# Substitutions in a minibinder against Bacteroidota glutathione peroxidase

The target is glutathione peroxidase from Bacteroidota, possibly a single domain of it.

Target sequence: MKALLLASLLSVMLSGASLYDFKVKGLDGKDIDFSAYKGKKILIVNTASKCGNTPQYADLQKLYDKYKNKLVIVGFPANNFGQQEPGTNEEIGEFCKKNYGVTFPMAEKVSVKGDDIHPLFKWLVEQSNELAKKVPTDNTKDIVYKKFLQDPVIWNFTKFLVDEKGNLVAVFHNRVNPMSEEITKYLN

Starting binder: QDKKANFKHALKQYGKNVKKLKRVSSEFFKASDGKKKAKLKEDTIDTIISLYNLPLDMEFFLQ

Predicted structure:
Amino acid sequence: MKALLLASLLSVMLSGASLYDFKVKGLDGKDIDFSAYKGKKILIVNTASKCGNTPQYADLQKLYDKYKNKLVIVGFPANNFGQQEPGTNEEIGEFCKKNYGVTFPMAEKVSVKGDDIHPLFKWLVEQSNELAKKVPTDNTKDIVYKKFLQDPVIWNFTKFLVDEKGNLVAVFHNRVNPMSEEITKYLN
Amino acid sequence: QDKKANFKHALKQYGKNVKKLKRVSSEFFKASDGKKKAKLKEDTIDTIISLYNLPLDMEFFLQ
């Protein structure tokens, strides 16, 4: 009885974190409190300023503008891939505003992979691995998707979609455009 | 977006990743400690992924 209760508490503490328990520092120094986003879909994207995918900021902004009443987008600048985000948080904020008119929340630069991975991205990857367990293995497309879900943060602009209850429901490859039907079908 | 500057940056990172691949892959094949070998495998694979994506960016910046 006591050992089962203690193990249950430890399990909750170690693996039971909710997306809504996270608070992250924004580029502007203000906290981004994910509990404020209950009831909305949330698209979480790791970003960079010097990447071939960087023009996706324009389509991320377009997506945000179109679906603002039911969607939040949170960008996470990261230098993990190709060293394509070398700038300071101030330089990144200026770049996003000046070049793409970004108005959705942007977090401070974090690590999104490896030993120094930010706890929120560790949680997203763990949820992606749980999602992968539900993918069938009886055709090539599903096998490829399942393999992607097992290591989803492979480059800049991987996208994680969380539903209105805080559950990860989809992960999109870095080359999937934010305004594509693959993503927008979740927002209609 | 400054395509010329971004091309130069991607090219510089490509060169660094070639050097890294030579080092981490050599260390992987020499390692006998299971934890060290697993970390080197991860680093080697991540470096290969960078060497795949950086040329795609360089091609994009030429458009």

All structures and binding effects described here are computed, and none has been measured.

## Trial 1: Lys39Ile/Asn53Ile/Phe61Tyr

Lys39Ile/Asn53Ile/Phe61Tyr is up first, and it gives a looser predicted binder than the incumbent (the best design so far, here the starting one).

All three positions lie on binder helix 2. Originally, Lys39 grazes target Asp115, Asn53 rests against target Trp155, and Phe61 covers target Cys51 and Gly52. The variant has no reliable bound arrangement, so the blame cannot be divided among the lost charge, the lost amide and the added hydroxyl.

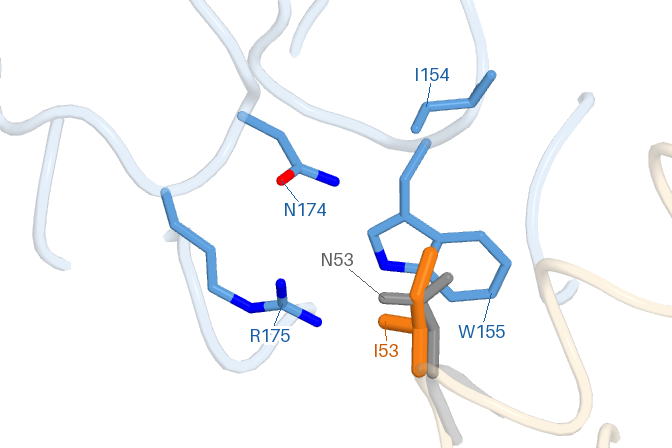
Asn53Ile overlaid on the incumbent's pose near target Ile154 and Trp155, with the old side chain gray, the new one orange and target residues blue. Throughout, dashed lines are the polar contacts of just the one model drawn; the discussion ignores those that don't recur across predictions.

## Trial 2: Asn6Asp/Phe60Asp

For Asn6Asp/Phe60Asp, the direction of predicted binding is downward. In the incumbent, Asn6 on helix 1 lies against target Lys50, and Phe60 on helix 2 meets target Gly52 and Pro55. An aspartate beside a lysine looks attractive on paper, but the variant cannot be placed with confidence, so nothing shows that a salt bridge forms.

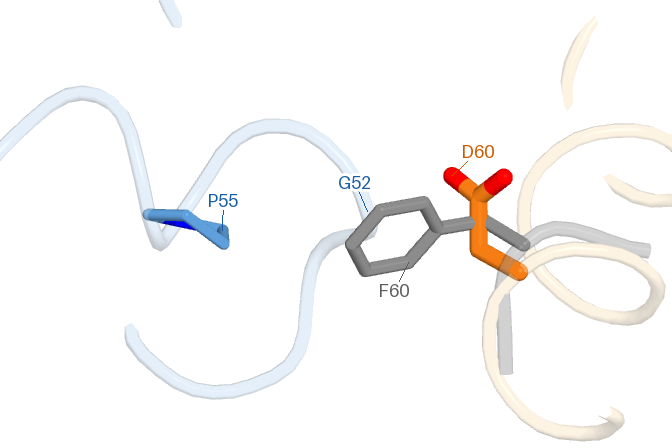
Phe60Asp overlaid on the incumbent's pose, beside target Gly52 and Pro55.

## Trial 3: Gln13Val/Phe60Asp

Once Gln13Val/Phe60Asp is in the sequence, affinity is expected to be lower. Gln13 on helix 1 touches target Gly82 and Gln83, while Phe60 sits against target Gly52 and Pro55. Both replacements are smaller, but without a dependable model of the complex, it is unclear why the pair fails in this background.

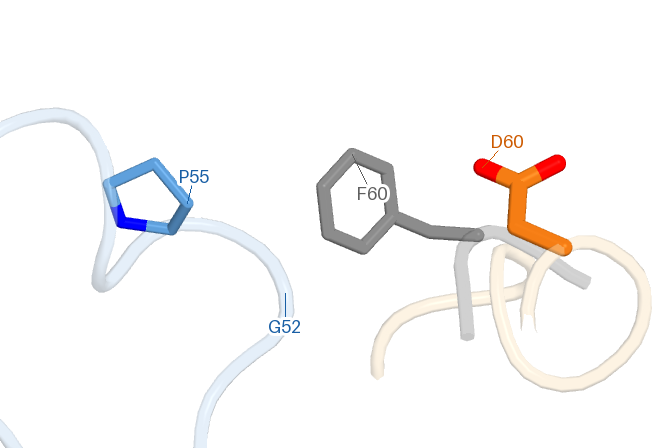
Target Gly52 and Pro55 with Phe60Asp, superimposed on the incumbent's pose.

## Trial 4: Asn6Asp/Leu56Glu

Here's what Asn6Asp/Leu56Glu does to this binder: it lowers predicted affinity. Leu56 on helix 2 only brushes target Arg175, and Asn6 contacts target Lys50. Each substitution puts an acid near a basic residue, yet no convincing binding mode emerges. Charged groups are costly to take out of water, and proximity alone may not repay that cost.

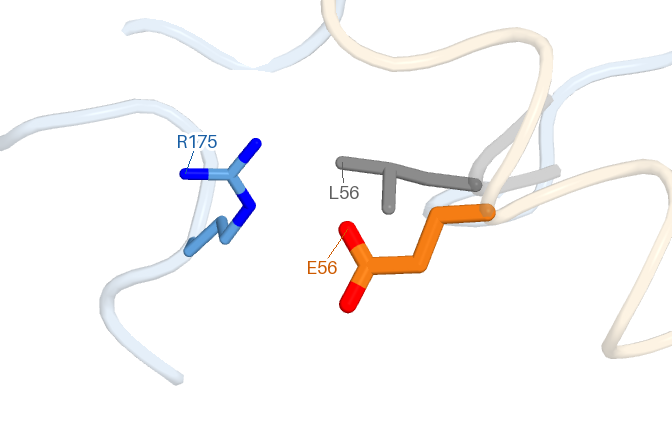
Leu56Glu overlaid on the incumbent's pose, next to target Arg175.

## Trial 5: Asn6Gly/Phe60Tyr

As a variant of the incumbent, Asn6Gly/Phe60Tyr is predicted to be a weaker binder. Glycine removes the side chain that meets target Lys50 and may loosen helix 1. Tyrosine keeps the ring that faces target Gly52 and Pro55 but adds a hydroxyl. The variant's placement is uncertain, and either substitution could be responsible.

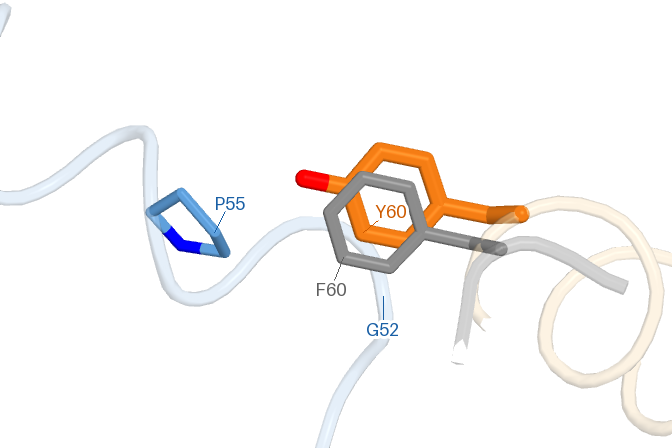
Phe60Tyr with target Gly52 and Pro55.

## Trial 6: Asn6Tyr/Phe60Tyr

Following Asn6Tyr/Phe60Tyr, modelled binding is reduced. This time a bulky ring replaces the small amide beside target Lys50, and again no trustworthy complex results. Shrinking and enlarging binder position 6 have both fared poorly, but both variants also carry Tyr60 in place of the phenylalanine at target Gly52 and Pro55, so neither isolates position 6.

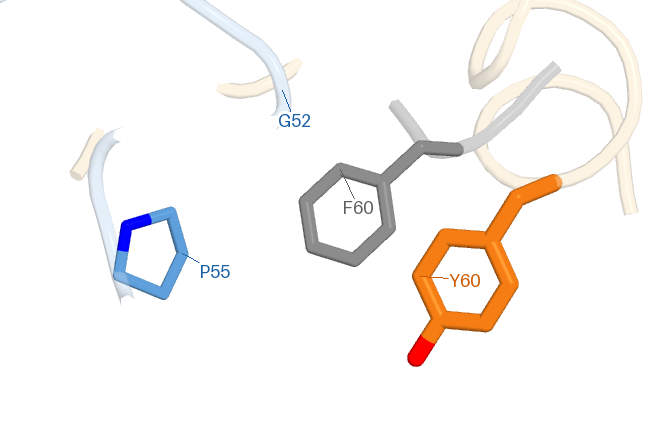
Phe60Tyr superimposed on the incumbent's pose, near target Gly52 and Pro55.

## Trial 7: Asn53Glu/Phe60Leu

The candidate is Asn53Glu/Phe60Leu, and it is computed to bind more loosely than the incumbent. Glutamate brings extra length and a charge to the position facing target Trp155. Leucine stays hydrophobic but gives up the flat ring against target Gly52 and Pro55. The new contacts cannot be read reliably, and the starting design remains the incumbent.

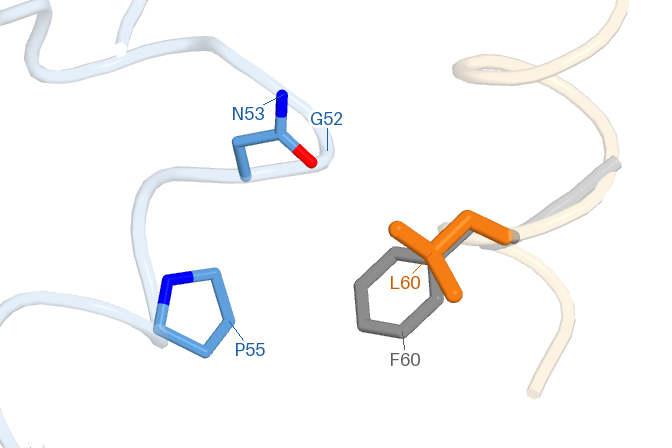
Phe60Leu overlaid on the incumbent's pose, with target Gly52, Asn53 and Pro55.

## Trial 8: Glu42Lys/Ile49Val

With Glu42Lys/Ile49Val, predicted binding moves upward. On helix 2, Glu42 has no consistent partner, whereas Lys42 forms a salt bridge with target Asp151, although it also comes near the positive charge of target Lys113. Val49 keeps isoleucine's hydrophobic contact with target Ile154 using a smaller side chain.

The salt bridge is the more visible explanation, but the valine may contribute too. Both substitutions are carried forward.

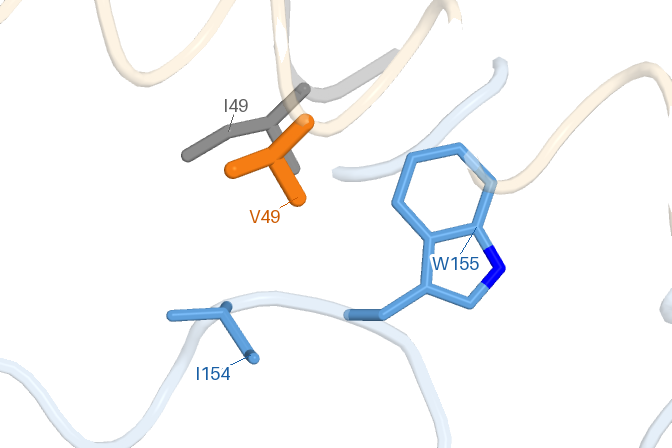
Ile49Val beside target Ile154 and Trp155.

## Trial 9: Asn6Asp/Ser50Asp/Phe60Asp

Once Asn6Asp/Ser50Asp/Phe60Asp is in place, expected affinity is much lower. Ser50 on helix 2 lies against target Trp155, Asn6 against target Lys50, and Phe60 against target Gly52 and Pro55. Making all three acidic leaves the binder without a well-defined position on the target. Asn6Asp has appeared in losing variants before, which makes it a suspect, though it has never been tried alone.

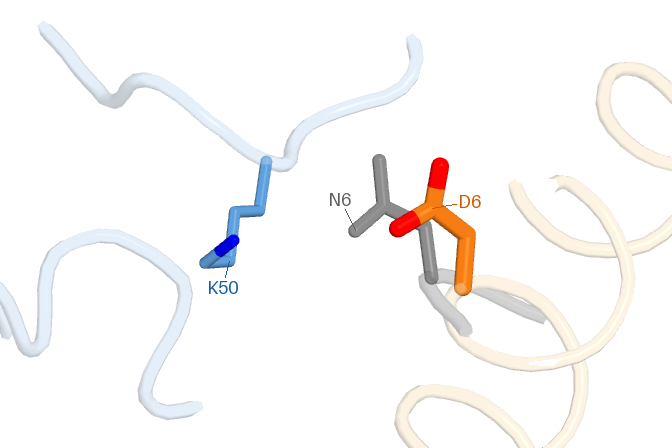
Asn6Asp overlaid on the incumbent's pose, beside target Lys50.

## Trial 10: Lys42His/Asn53Leu/Phe60Thr

What Lys42His/Asn53Leu/Phe60Thr does is lower predicted affinity sharply. Histidine is mostly uncharged at neutral pH, so it is probably a poor stand-in for the lysine paired with target Asp151. The binder also gives up the amide against target Trp155 and the ring against target Gly52 and Pro55. The modelled complex is too uncertain to separate these effects.

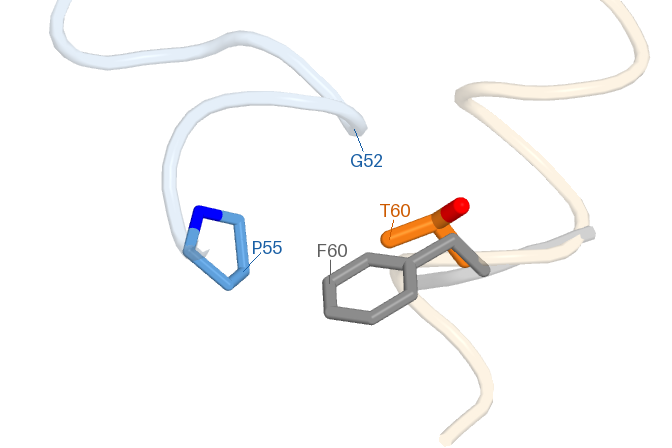
Phe60Thr superimposed on the incumbent's pose, with target Gly52 and Pro55.

## Trial 11: Gln1His/Val49Ile/Asn53Val

Relative to the incumbent, Gln1His/Val49Ile/Asn53Val is a far weaker predicted binder. Gln1, in the N-terminal loop, only skims target Asn99 at this stage, while Val49 contacts target Ile154 and binder Asn53 contacts target Trp155.

The variant finds no settled placement. Isoleucine, glutamate, leucine and valine at binder position 53 have now all accompanied losses, suggesting that a small polar amide suits the site.

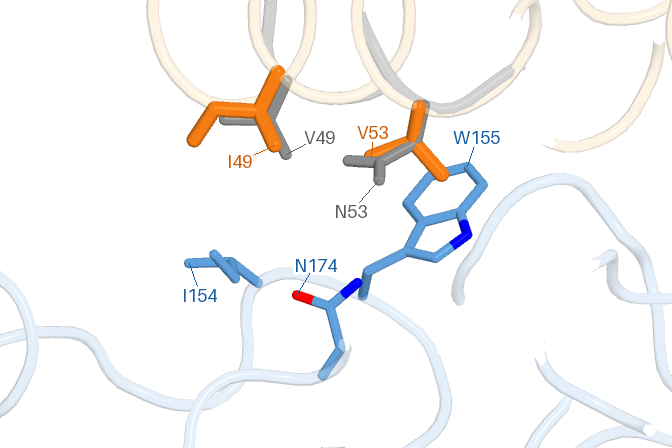
Asn53Val and Val49Ile overlaid on the incumbent's pose, near target Ile154, Trp155 and Asn174.

## Trial 12: Gln13Val/Ser50Asp/Phe60Asp

Following Gln13Val/Ser50Asp/Phe60Asp, computed binding is enhanced. Asp60 gives up phenylalanine's contact with target Pro55 but stays against target Gly52 and forms a salt bridge with target Arg175. Asp50 lies on target Trp155 as serine does, and Val13 keeps target Gly82 while letting go of Gln83. The binder's unchanged Asp57 now also touches Trp155 and hydrogen bonds to it.

The comparisons are instructive. Gln13Val/Phe60Asp loses in trial 3, so its effect apparently depends on Asp50, on Glu42Lys/Ile49Val, or on both. Trial 9 differs from this variant only in having Asp6 and Gln13, which points to helix 1 for that loss. All three substitutions join the incumbent.

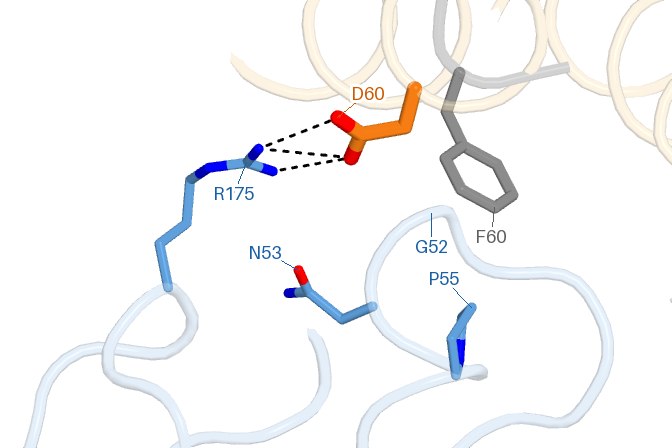
Phe60Asp with target Gly52, Asn53, Pro55 and Arg175.

## Trial 13: His9Phe/Phe61Asp

His9Phe/Phe61Asp is under evaluation, and the result is a much looser predicted binder. His9 on helix 1 hydrogen bonds to the backbone of target Gly82 and Gln83, which a phenylalanine side chain cannot do. Asp61 puts a charge where a hydrophobic ring covers target Cys51 and Gly52. Either change could be costly, and there is no credible bound structure to decide between them.

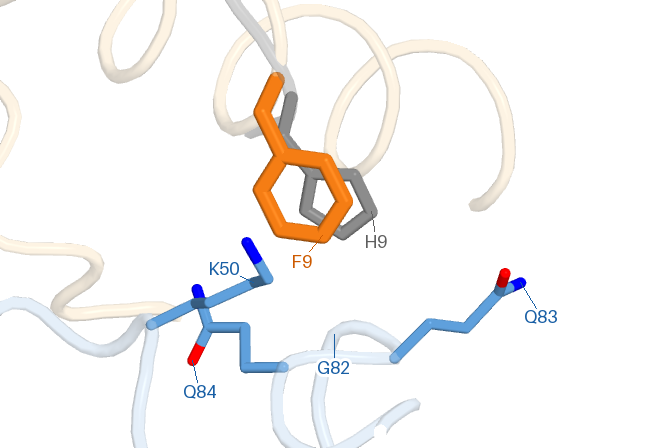
His9Phe overlaid on the incumbent's pose, among target Lys50, Gly82, Gln83 and Gln84.

## Trial 14: Gln1Phe/Asp60Asn/Phe61Leu

For Gln1Phe/Asp60Asn/Phe61Leu, modelled binding heads downward. Phe1 loses glutamine's hydrogen bond to the backbone of target Cys51, though it lies against target Thr54 and Pro55 and its own backbone bonds to target Asn99. Asn60 trades the salt bridge with target Arg175 for a hydrogen bond to target Asn53. Leu61 reaches target Gly52 but no longer Cys51.

Elsewhere, binder Asn53 gains a hydrogen bond to the backbone of target Ile154, and binder Asp57 loses its packing against Gly52. The new interactions apparently do not make up for the lost charge pair and the reduced contact around Cys51.

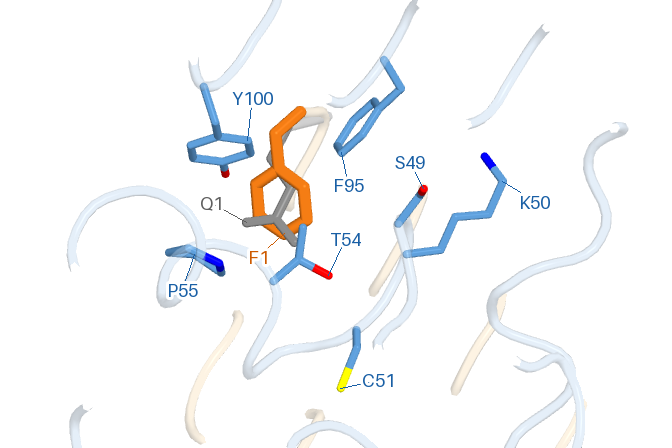
Gln1Phe with target residues including Cys51, Thr54 and Pro55.

## Trial 15: Lys35Val/Pro55Val

With Lys35Val/Pro55Val in the sequence, predicted affinity is far higher. Neither helix 2 position makes a lasting contact with the target, before or after. The changes show up elsewhere: binder Asn53 gains a hydrogen bond to the backbone of target Ile154, and Leu56 settles against target Arg175. Binder Asp46 also ends up near target Asp151, a potentially repulsive pairing.

Proline lacks the backbone NH that a helix uses for hydrogen bonding, so replacing binder Pro55 plausibly lets helix 2 present its neighbours better. That is an inference, and Lys35Val may share the credit. Both substitutions are kept.

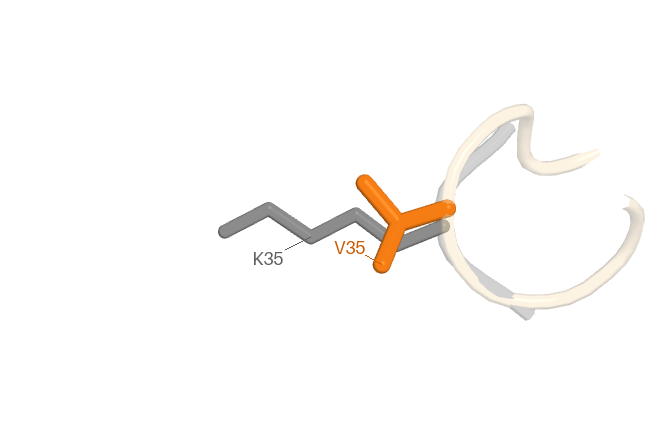
Lys35Val with the previous binder overlaid on the new pose and no target residue close enough to draw.

## Trial 16: Val13His/Asp50Trp/Asp57Asn

Here's the effect of Val13His/Asp50Trp/Asp57Asn: it greatly lowers computed affinity. Asp57 on helix 2 is central to the incumbent's interface, touching target Cys51, Gly52 and Trp155 and hydrogen bonding to the Gly52 backbone, Gln84 and Trp155. Asparagine swaps an acceptor oxygen for a donor group, which could upset that network.

Trp50 might also crowd target Trp155, and His13 adds bulk beside target Gly82. The variant cannot be positioned reliably, so these remain possibilities.

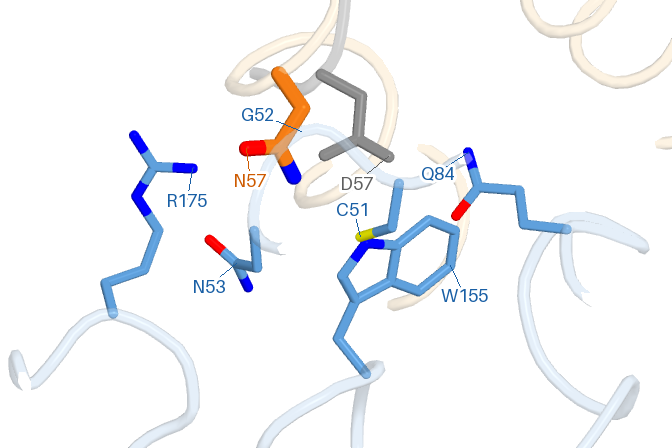
Asp57Asn overlaid on the incumbent's pose, with target residues including Cys51, Gly52, Gln84 and Trp155.

## Trial 17: Ser32Lys/Val49Ile/Asp60Tyr

As a variant of the incumbent, Ser32Lys/Val49Ile/Asp60Tyr is expected to bind more weakly. Binder position 32 is in a loop and has no steady partner either way. Ile49, although larger than valine, only grazes target Ile154. Tyr60 covers target Gly52 and Pro55 but forfeits the salt bridge with target Arg175.

Binder His9 and Val13 gain contact with target Gln83. Helix 2, however, loses the Asn53 hydrogen bond to target Ile154, along with the packing of Leu56 on target Arg175 and of Asp57 on target Gly52. The bulkier residues may be shifting how this helix sits.

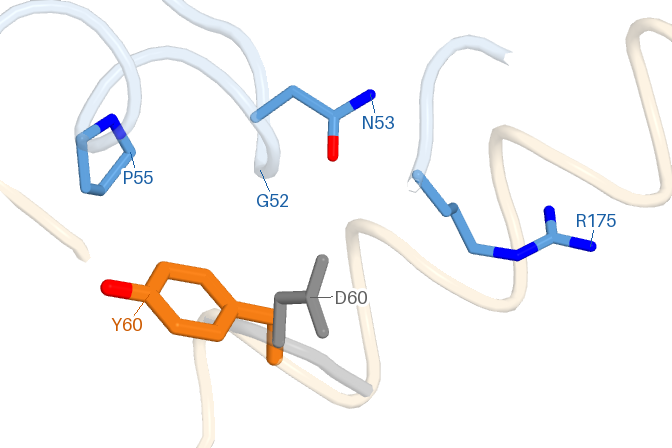
Asp60Tyr beside target Gly52, Asn53, Pro55 and Arg175.

## Trial 18: Val13Trp/Asp50Thr

After Val13Trp/Asp50Thr, predicted binding is reduced. Trp13 contacts target Gln83 instead of Gly82, while Thr50 stays against target Trp155. Further off, binder Asp46 loses its salt bridge with target Lys113, and binder Asn53 loses its hydrogen bond to the backbone of target Ile154. The large indole or the branched threonine may nudge the binder enough to break these polar contacts, and the incumbent stays.

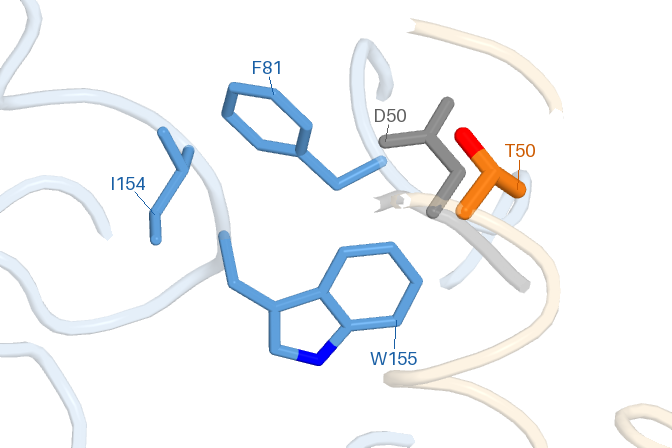
Asp50Thr with target Phe81, Ile154 and Trp155.

## The resulting design

The best design overall comes from trial 15 and carries Gln13Val/Lys35Val/Glu42Lys/Ile49Val/Ser50Asp/Pro55Val/Phe60Asp. It is predicted to bind far better than the starting design, and its interface is modelled with confidence.

Final binder: QDKKANFKHALKVYGKNVKKLKRVSSEFFKASDGVKKAKLKKDTIDTIVDLYNLVLDMEDFLQ

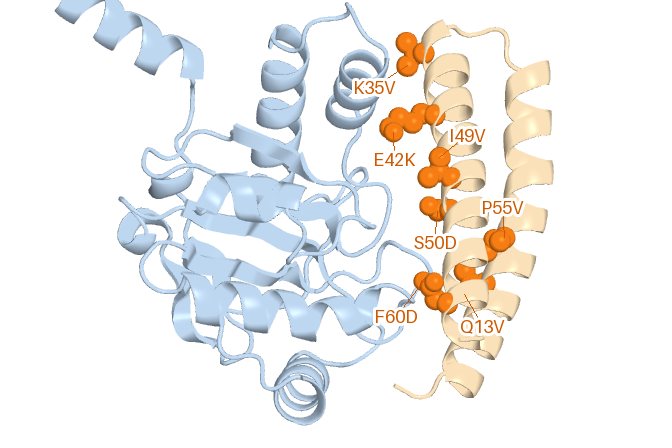
The whole final complex, with the target pale blue, the binder pale orange and the side chains that differ from the start as orange spheres.

## What this target wants from a binder

The predictions favor an interface carried mainly by binder helix 2. At its centre, an aspartate at 57 links target Gly52, Gln84 and Trp155. Compact residues fit around target Ile154 and Trp155: valine at 49, aspartate at 50 and a hydrogen-bonding asparagine at 53, supported by leucine at 54. Phenylalanine at 61 covers target Cys51 and Gly52.

Complementary charges flank this patch. Binder Lys42 and Asp46 pair with target Asp151 and Lys113, respectively, while binder Asp60 pairs with target Arg175, with Leu56 alongside. Toward the binder's N-terminus, the favored design keeps Gln1 at the backbone of target Cys51, Asn6 against target Lys50, His9 bonded to the backbone of target Gly82 and Gln83, and a small valine at 13.

The predictions lean against replacing binder Asn6, His9, Asn53, Asp57 or Phe61, against bulky rings at 13 or 50, and against giving up the charge at 60 once its salt bridge has formed. They also favor a helix 2 without proline at 55, even though that position does not touch the target. Since every trial combines substitutions, these preferences are best supported as a set, and any one of them may behave differently in another background.